# Nanobody substitutions against a DUF5680 domain-containing protein

The target was a DUF5680 domain-containing protein from Candidatus Campbellbacteria.

Target sequence: MSDELRRIAEGVRVVGFESGRNISQITVQDIQDFYWEAMQTVGWPTEKVNPCNNHVKPGYKYLRHQIGRFIFVDEWSSHANGRSEGKTTIWFGFNPVWVMSYCGWYPKEVIPFLKVALMEMIEARHFTGGRGNNYYYDKNYPDLAYFNDVERAKLFSGFVGEEKIYKSINDGSDNTLVGLHRYQGMSLI

Starting nanobody, numbered sequentially along the chain: AVQLQASGGGFVQPGGSLRLSCAASGFTSGIIEMGWFRQAPGKEREFVSAILIRSGTTYYADSVKGRFTISRDNSKNTVYLQMNSLRAEDTATYYCAAKVFNPNSNDRLKVYWGQGTQVTVSS

Structure prediction before any mutation:
């Protein structure tokens, strides 16, 4: 196996400054550890901090967290019809090292359940793709169920999928899609 | 206009010293990290040193630890690289960079680069 193939298999590549040369000695696992720290500290589902407004881009909000040379930024638009788009970005030093882009819609009335569903994965610190576990149900929200369909591999380094919330009506005989979010993400190292 | 102006390069004998400066102008606020990179002819650009602006924490490439010191003045818009015990392999163009977080910008995180200053270590 060539030296280049071995370096790629080890998951760390150091090339010029434009290709991440200044990020040697960090791994995708280091990024993931920081992701959990950031999500547990400022993540949207925690409600621990109020999002800041972006007055240059009206309707956009953001959250940020920094530890050493790592910085996390989550920025999104919110609309009265429940639609949103945004992205989460992590930087180390002078390079972006991880990104997740997303868009979708969730009506205001399902947001409390959505936050509880997303917190389940955040508290476990176990990445299963996207923002939440593959399935979540809470008896405090007996008509709602959360699904997260991840395509292919469920790796923090690369993932794509769709989360959905269904509402059961008529004693569970009908299920109505009441919100969804499509996403994709990857490490940039 | 945002600018980073690197200066202080020159010719020096092995074992000598130089002090590089990088002056930042046109930034209203939000510089969170500044650093130095270098590139020799025929080689890839490599990380040299960085400083976190708020904490003052410094970082160094292994090849320069103990010989180079990064610092920032109290005005926070100029960083310095004190280079001691210079060697022939330190010969390169040195570039400064600034990582900026701007809460009121379309691009929330951005990196700016200076033009570079030449350092030549030769007897």
């Amino acid at each position: 196996m060539s030296d280049e193939l071995r370096r790629i298999a080890e998951g760390v590549r150091v090339v010029g400054f434009e290709s991440g040369r200044n990020i040697s000695q960090i791994t995708v696992q280091d990024i993931q550890d920081f992701y959990w720290e950031a999500m547990q500290t400022v993540g949207w589902p925690t409600e621990k901090v109020n999002p800041c407004n972006n007055h240059v881009k009206p309707g956009y909000k953001y959250l940020r967290h920094q530890i050493g040379r790592f910085i996390f930024v989550d920025e999104w638009s919110s609309h009265a019809n429940g639609r949103s788009e945004g992205k989460t970005t992590i930087w180390f030093g002078f390079n972006p090292v991880w990104v997740m882009s997303y868009c979708g819609w969730y009506p205001k009335e399902v947001i409390p359940f959505l936050k509880v569903a997303l917190m389940e994965m955040i508290e476990a610190r176990h990445f299963t793709g996207g923002r939440g576990n593959n399935y979540y149900y809470d008896k405090n929200y007996p008509d709602l169920a959360y699904f997260n369909d991840v395509e292919r591999a469920k790796l923090f380094s690369g993932f794509v999928g769709e989360e959905k919330i269904y509402k059961s009506i008529n004693d569970g005989s009908d299920n109505t899609l009441v919100g969804l979010h499509r996403y994709q993400g990857m490490s940039l190292i | 206009a945002v600018q980073l102006q690197a200066s202080g390069g020159g010719f020096v004998q092995p074992g000598g010293s130089l002090r590089l400066s990088c002056a930042a102008s046109g930034f209203t606020s939000g510089i969170i990290e500044m650093g130095w990179f270098r590139q020799a002819p025929g080689k890839e650009r490599e990380f040299v040193s960085a400083i976190l602006i708020r904490s003052g924490t410094t970082y160094y490439a292994d090849s320069v630890k103990g010989r180079f010191t990064i610092s920032r003045d109290n005005s926070k818009n100029t960083v310095y690289l004190q280079m001691n015990s210079l060697r022939a392999e330190d010969t390169a163009t040195y570039y400064c960079a600034a990582k900026v977080f701007n809460p009121n910008s379309n691009d929330r995180l951005k990196v700016y680069w200076g033009q570079g200053t030449q350092v030549t270590v030769s007897s």

All structures and effects on binding described here were computed, and none was measured in a laboratory.

## The CDRs facing target Arg69 and Tyr62

The first step changed binder Glu33 to Ile and Arg108 to Met, and ranked far worse than the start, which remained the working design. Glu33 in CDR1 had formed a salt bridge with target Arg69, and Arg108 in CDR3 another with target Glu75. Neutral side chains could form neither, but the variant had no reliable placement, and the two effects could not be separated.

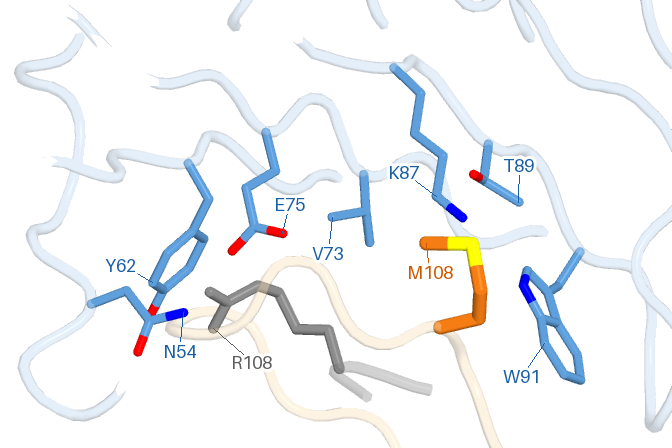
Arg108 to Met, overlaid on the earlier pose near target Tyr62 and Glu75, with the old side chain gray, the new one orange and target residues blue. These views use one predicted model apiece and draw its polar contacts as dashes; the description keeps to bonds found in a majority of the models.

Changing binder Ala50 to Arg and Phe101 to Asn was strongly disfavored by the calculation. Ala50 in CDR2 had only grazed target Arg69 and Phe94, while Phe101 in CDR3 lay against target Tyr62 and Arg64. No dependable complex emerged. Crowding at 50, the loss of an aromatic ring at 101, or both could have been responsible.

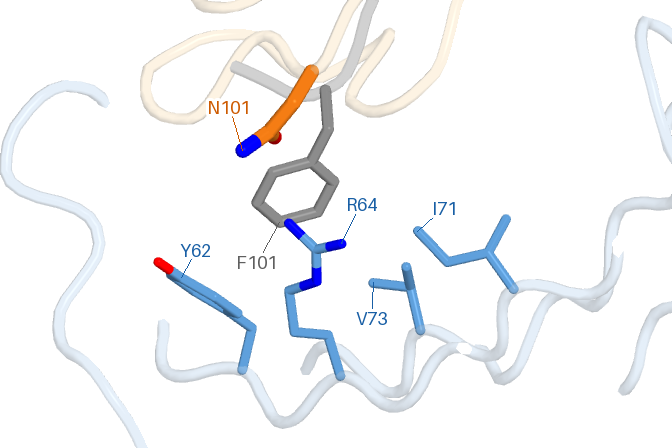
Phe101 to Asn, overlaid on the earlier pose beside target Tyr62 and Arg64.

With Tyr59 to Trp and Leu109 to Asp, the nanobody was much less likely to bind, by the model. Tyr59 in CDR2 had rested on target Arg69, and Leu109 in CDR3 on a hydrophobic patch of target strands formed by Ile71, Val73 and Trp91. Burying a carboxylate there would probably be costly, though the variant's position was uncertain and Trp59 may have contributed.

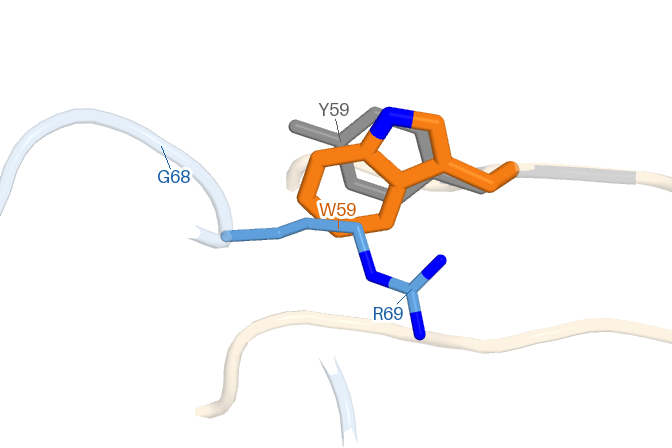
Tyr59 to Trp, overlaid on the earlier pose beside target Gly68 and Arg69.

Binder Glu33 to Arg, made alone, ranked far worse. The glutamate had paired with target Arg69 and touched target Phe94, and the model could not place the variant convincingly. The substitution presumably turned an attraction into a repulsion between two arginines, while also adding bulk.

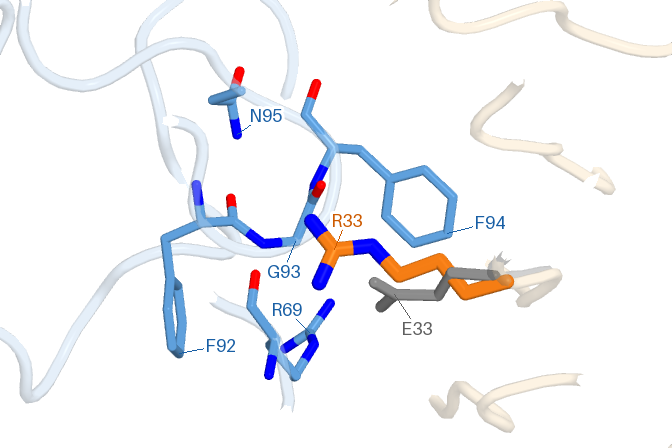
Glu33 to Arg, overlaid on the earlier pose near target Arg69 and Phe94.

The next step combined binder Glu33 to Ser with Leu52 to Lys and was predicted to be very harmful. Serine could not keep the salt bridge to target Arg69, and lysine added a positive charge where Leu52 in CDR2 had met the neighboring target Gly68. With no trustworthy structure for the variant, an electrostatic mismatch with this loop remained an inference.

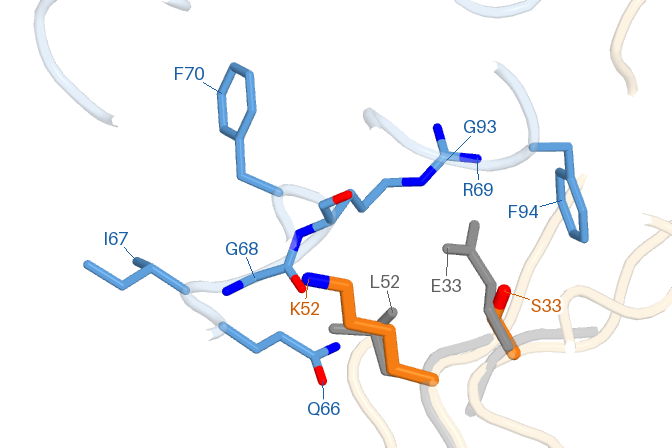
Glu33 to Ser and Leu52 to Lys, overlaid on the earlier pose around target Gly68 and Arg69.

## Around target Phe94 and the adjacent strands

The calculation heavily disfavored binder Lys99 to Thr. This CDR3 lysine had lain along target Gly93 and Phe94 and donated a hydrogen bond to the Gly93 backbone. The variant found no clear binding mode, perhaps because a short, branched threonine could not cover the same surface.

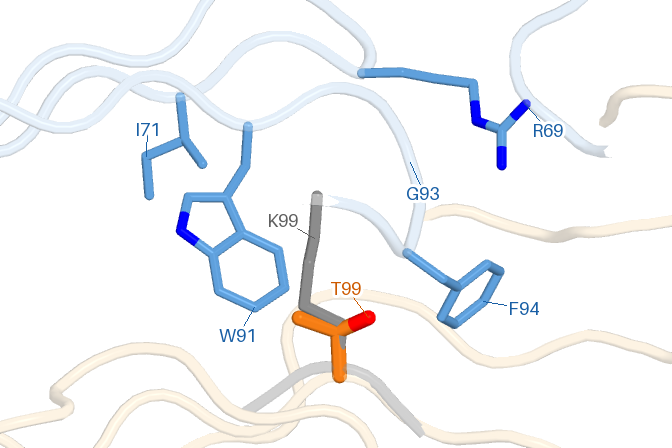
Lys99 to Thr, overlaid on the earlier pose by target Gly93 and Phe94.

Binder Ala50 to Tyr ranked far below the working design. Alanine had made only marginal contact with target Arg69 and Phe94, and the variant could not be positioned with confidence. Together with the earlier arginine variant, this suggested little room for a large side chain at 50.

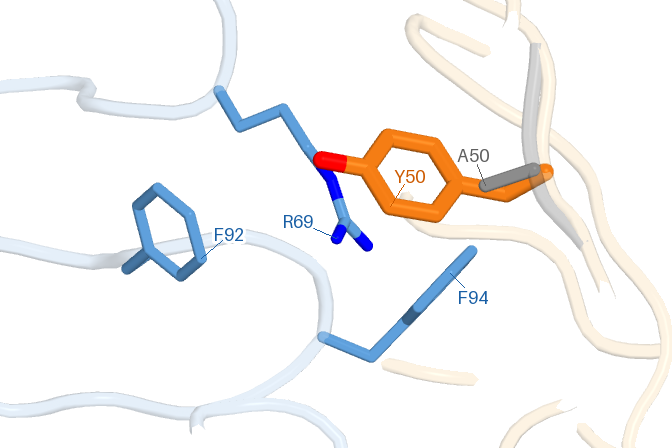
Ala50 to Tyr, overlaid on the earlier pose near target Arg69 and Phe94.

Changing binder Arg108 to Trp made binding far less likely, by the model. Besides its salt bridge to target Glu75, the arginine had contacted target Asn54 and Tyr62. The new complex was too uncertain to interpret, but a broad, rigid ring may have fitted poorly where a flexible chain had been.

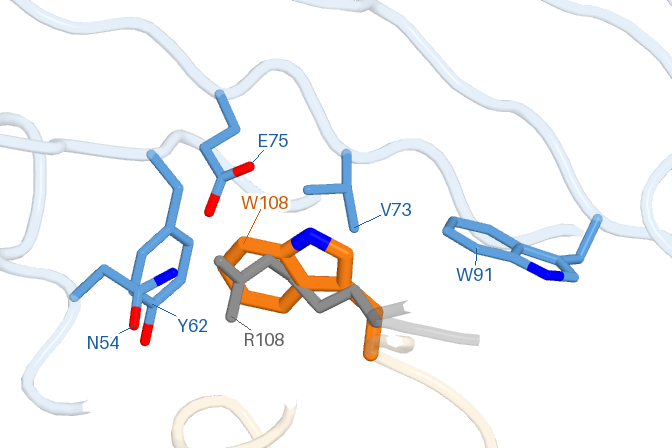
Arg108 to Trp among target Asn54, Tyr62 and Glu75.

Two substitutions in the binder's CDR1, Ile32 to His and Met34 to Ser, together ranked much worse. Ile32 had only brushed target Gln66 and Ile71, and Met34 target Phe94. Such light contacts did not explain the result, and the variant yielded no reliable complex. Losing hydrophobic support within the nanobody was one possibility.

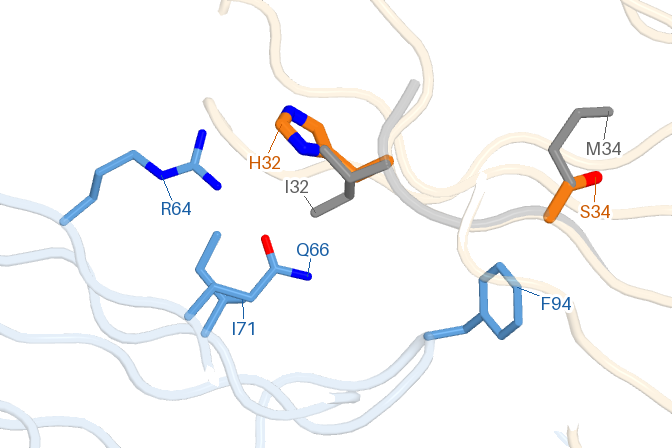
Ile32 to His and Met34 to Ser, overlaid on the earlier pose near target Gln66, Ile71 and Phe94.

Binder Phe101 to Trp with Asn106 to Ala was predicted to be helpful, and both entered the working design. Trp101 kept the contacts with target Tyr62 and Arg64 and also reached target Val73. Ala106, further along CDR3, touched target Lys57 as the asparagine had. Wider coverage of the strands by the larger ring was a plausible reason, although neither substitution was tested alone.

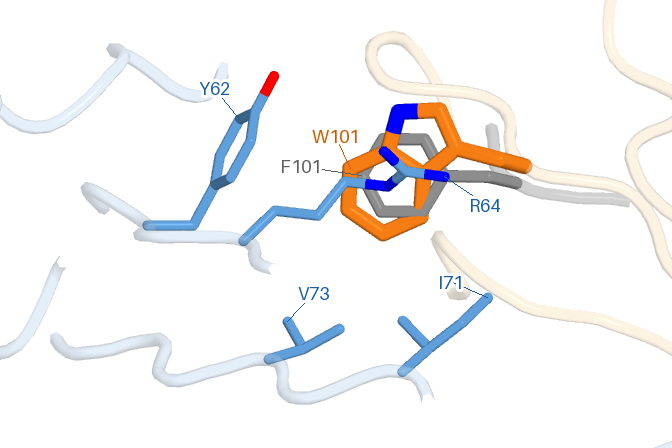
Phe101 to Trp against target Tyr62, Arg64 and Val73.

On this new working design, Gly35 to Trp was strongly disfavored. The CDR1 glycine had sat just within reach of target Phe94, and the model found no convincing arrangement with tryptophan there. The ring probably occupied space that Phe94 needed.

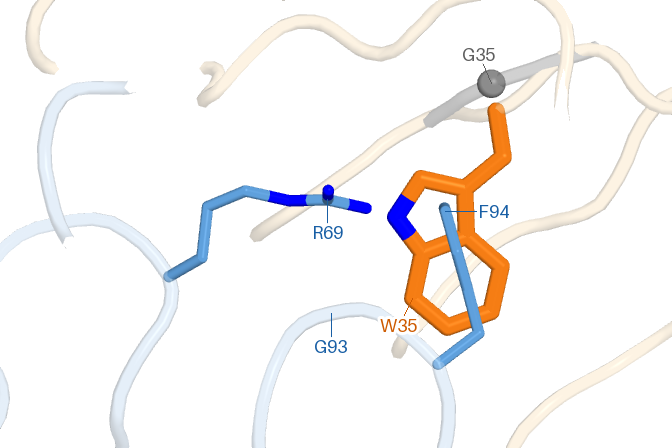
Gly35 to Trp, overlaid on the earlier pose by target Arg69, Gly93 and Phe94.

## Side chains facing target Arg69 and Glu75

Binder Tyr59 to Gln ranked worse and was not kept. Glutamine still contacted target Arg69, and binder Ala50 gained a contact with target Phe94, so no lost contact accounted for the drop. A flat aromatic ring may simply offer arginine a better surface than an amide does.

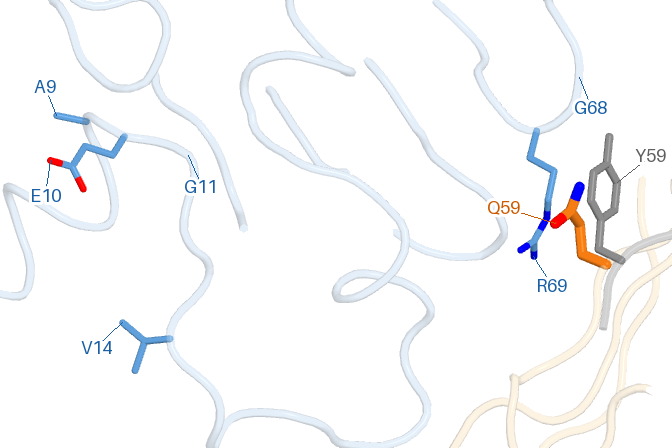
Tyr59 to Gln beside target Gly68 and Arg69.

The calculation favored binder Arg108 to Leu, which was carried forward. Leucine stayed against target Tyr62 and Glu75 while giving up the salt bridge and the contact with target Asn54. The charge pair therefore appeared dispensable. Given the result with tryptophan on the earlier design, a moderately sized nonpolar side chain seemed to suit this site better than a bulky ring.

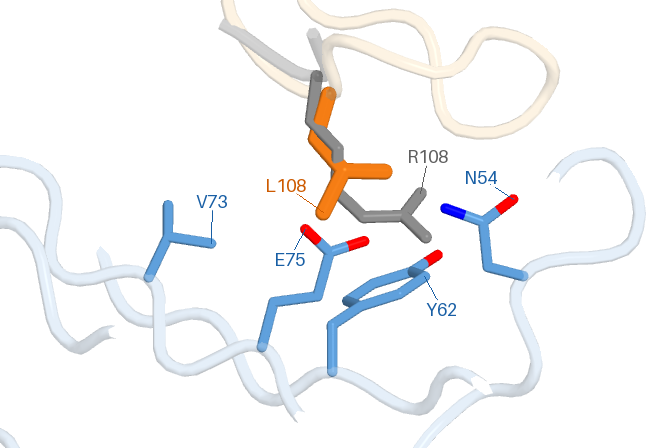
Arg108 to Leu among target Asn54, Tyr62 and Glu75.

## CDR1 and the base of CDR3

Pairing binder Ile32 to His with Ala98 to Ile was predicted to be very harmful. In the working design, Ile32 rested on target Ile71, while Ala98 scarcely met target Phe94. The variant had no well-defined position on the target. Both variants containing His32 had fared badly, which cast suspicion on it, but each carried another substitution.

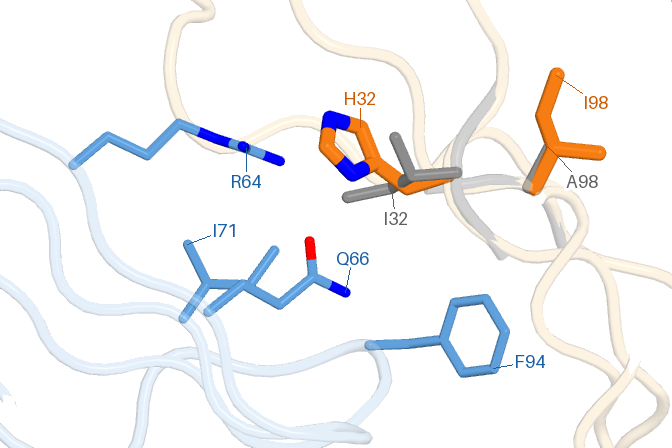
Ile32 to His and Ala98 to Ile, overlaid on the earlier pose near target Ile71 and Phe94.

Lys99 to Ile left the nanobody less likely to bind, by the model, and was set aside. Isoleucine still touched target Gly93 and Phe94 but lost target Ile71 and the backbone hydrogen bond. Elsewhere, binder Ala106, Leu108 and Val111 lost their respective contacts with target Lys57, Glu75 and Trp91, suggesting that CDR3 had shifted.

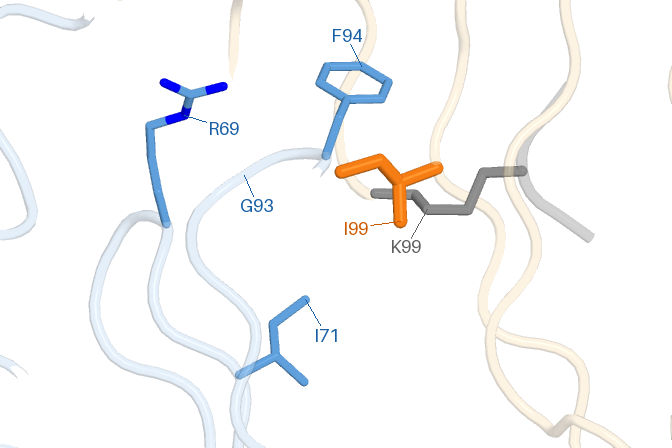
Lys99 to Ile beside target Ile71, Gly93 and Phe94.

Binder Lys99 to Leu ranked better and joined the working design. Leucine kept target Phe94 and gained target Trp91, which binder Val111 no longer touched. It gave up target Ile71 and Gly93, including the hydrogen bond, so that bond was apparently not essential. Threonine and isoleucine branch next to the backbone, whereas leucine branches one carbon further out, and this shape may have fitted better against the target's aromatic rings.

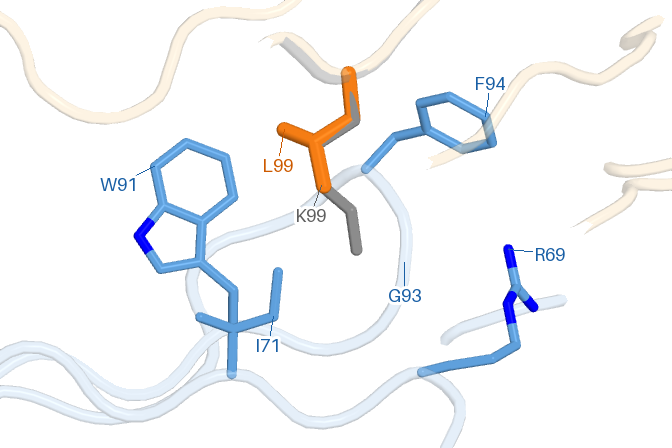
Lys99 to Leu beside target Trp91 and Phe94.

## The whole interface

The best design carried Lys99 to Leu, Phe101 to Trp, Asn106 to Ala and Arg108 to Leu. It ranked far better than the start, and its interface was predicted with confidence.

Final sequence: AVQLQASGGGFVQPGGSLRLSCAASGFTSGIIEMGWFRQAPGKEREFVSAILIRSGTTYYADSVKGRFTISRDNSKNTVYLQMNSLRAEDTATYYCAALVWNPNSADLLKVYWGQGTQVTVSS

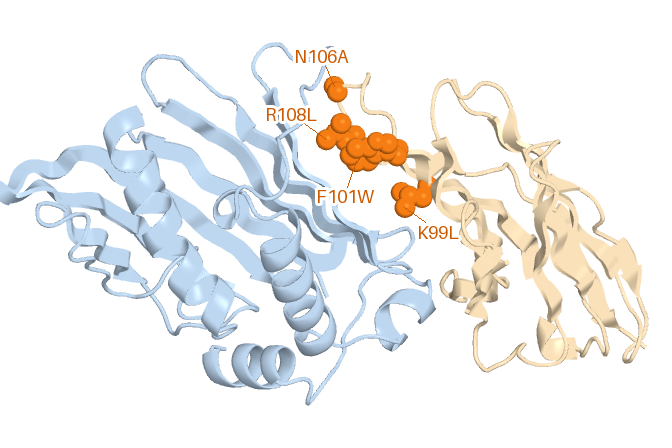
The final complex, with the target pale blue, the binder pale orange and side chains that differ from the start as orange spheres.

The predictions favored a largely nonpolar surround for target Phe94, supplied by binder Phe37, Ala97, Leu99 and Val111, with small residues kept at 35 and 50. At target Arg69, they favored an acidic partner at binder position 33 and an aromatic one at 59, alongside Phe47. Across the target's strands, the preferred binder had a large aromatic at 101, leucines at 108 and 109, and isoleucine at 32. Its framework added hydrogen bonds from Arg45 to target Ser19 and a salt bridge from Glu46 to target Arg21, though no step tested these.

Single substitutions in the binder argued against a positive charge at 33, bulky rings at 35, 50 or 108, glutamine at 59, and branching next to the backbone at 99. Paired substitutions gave weaker evidence against polar or charged residues at 32, 34, 52, 101 and 109, and against extra bulk at 98. Overall, the calculation favored keeping the charge pair with target Arg69, while at binder positions 99 and 108 it preferred leucine to the original charged side chains.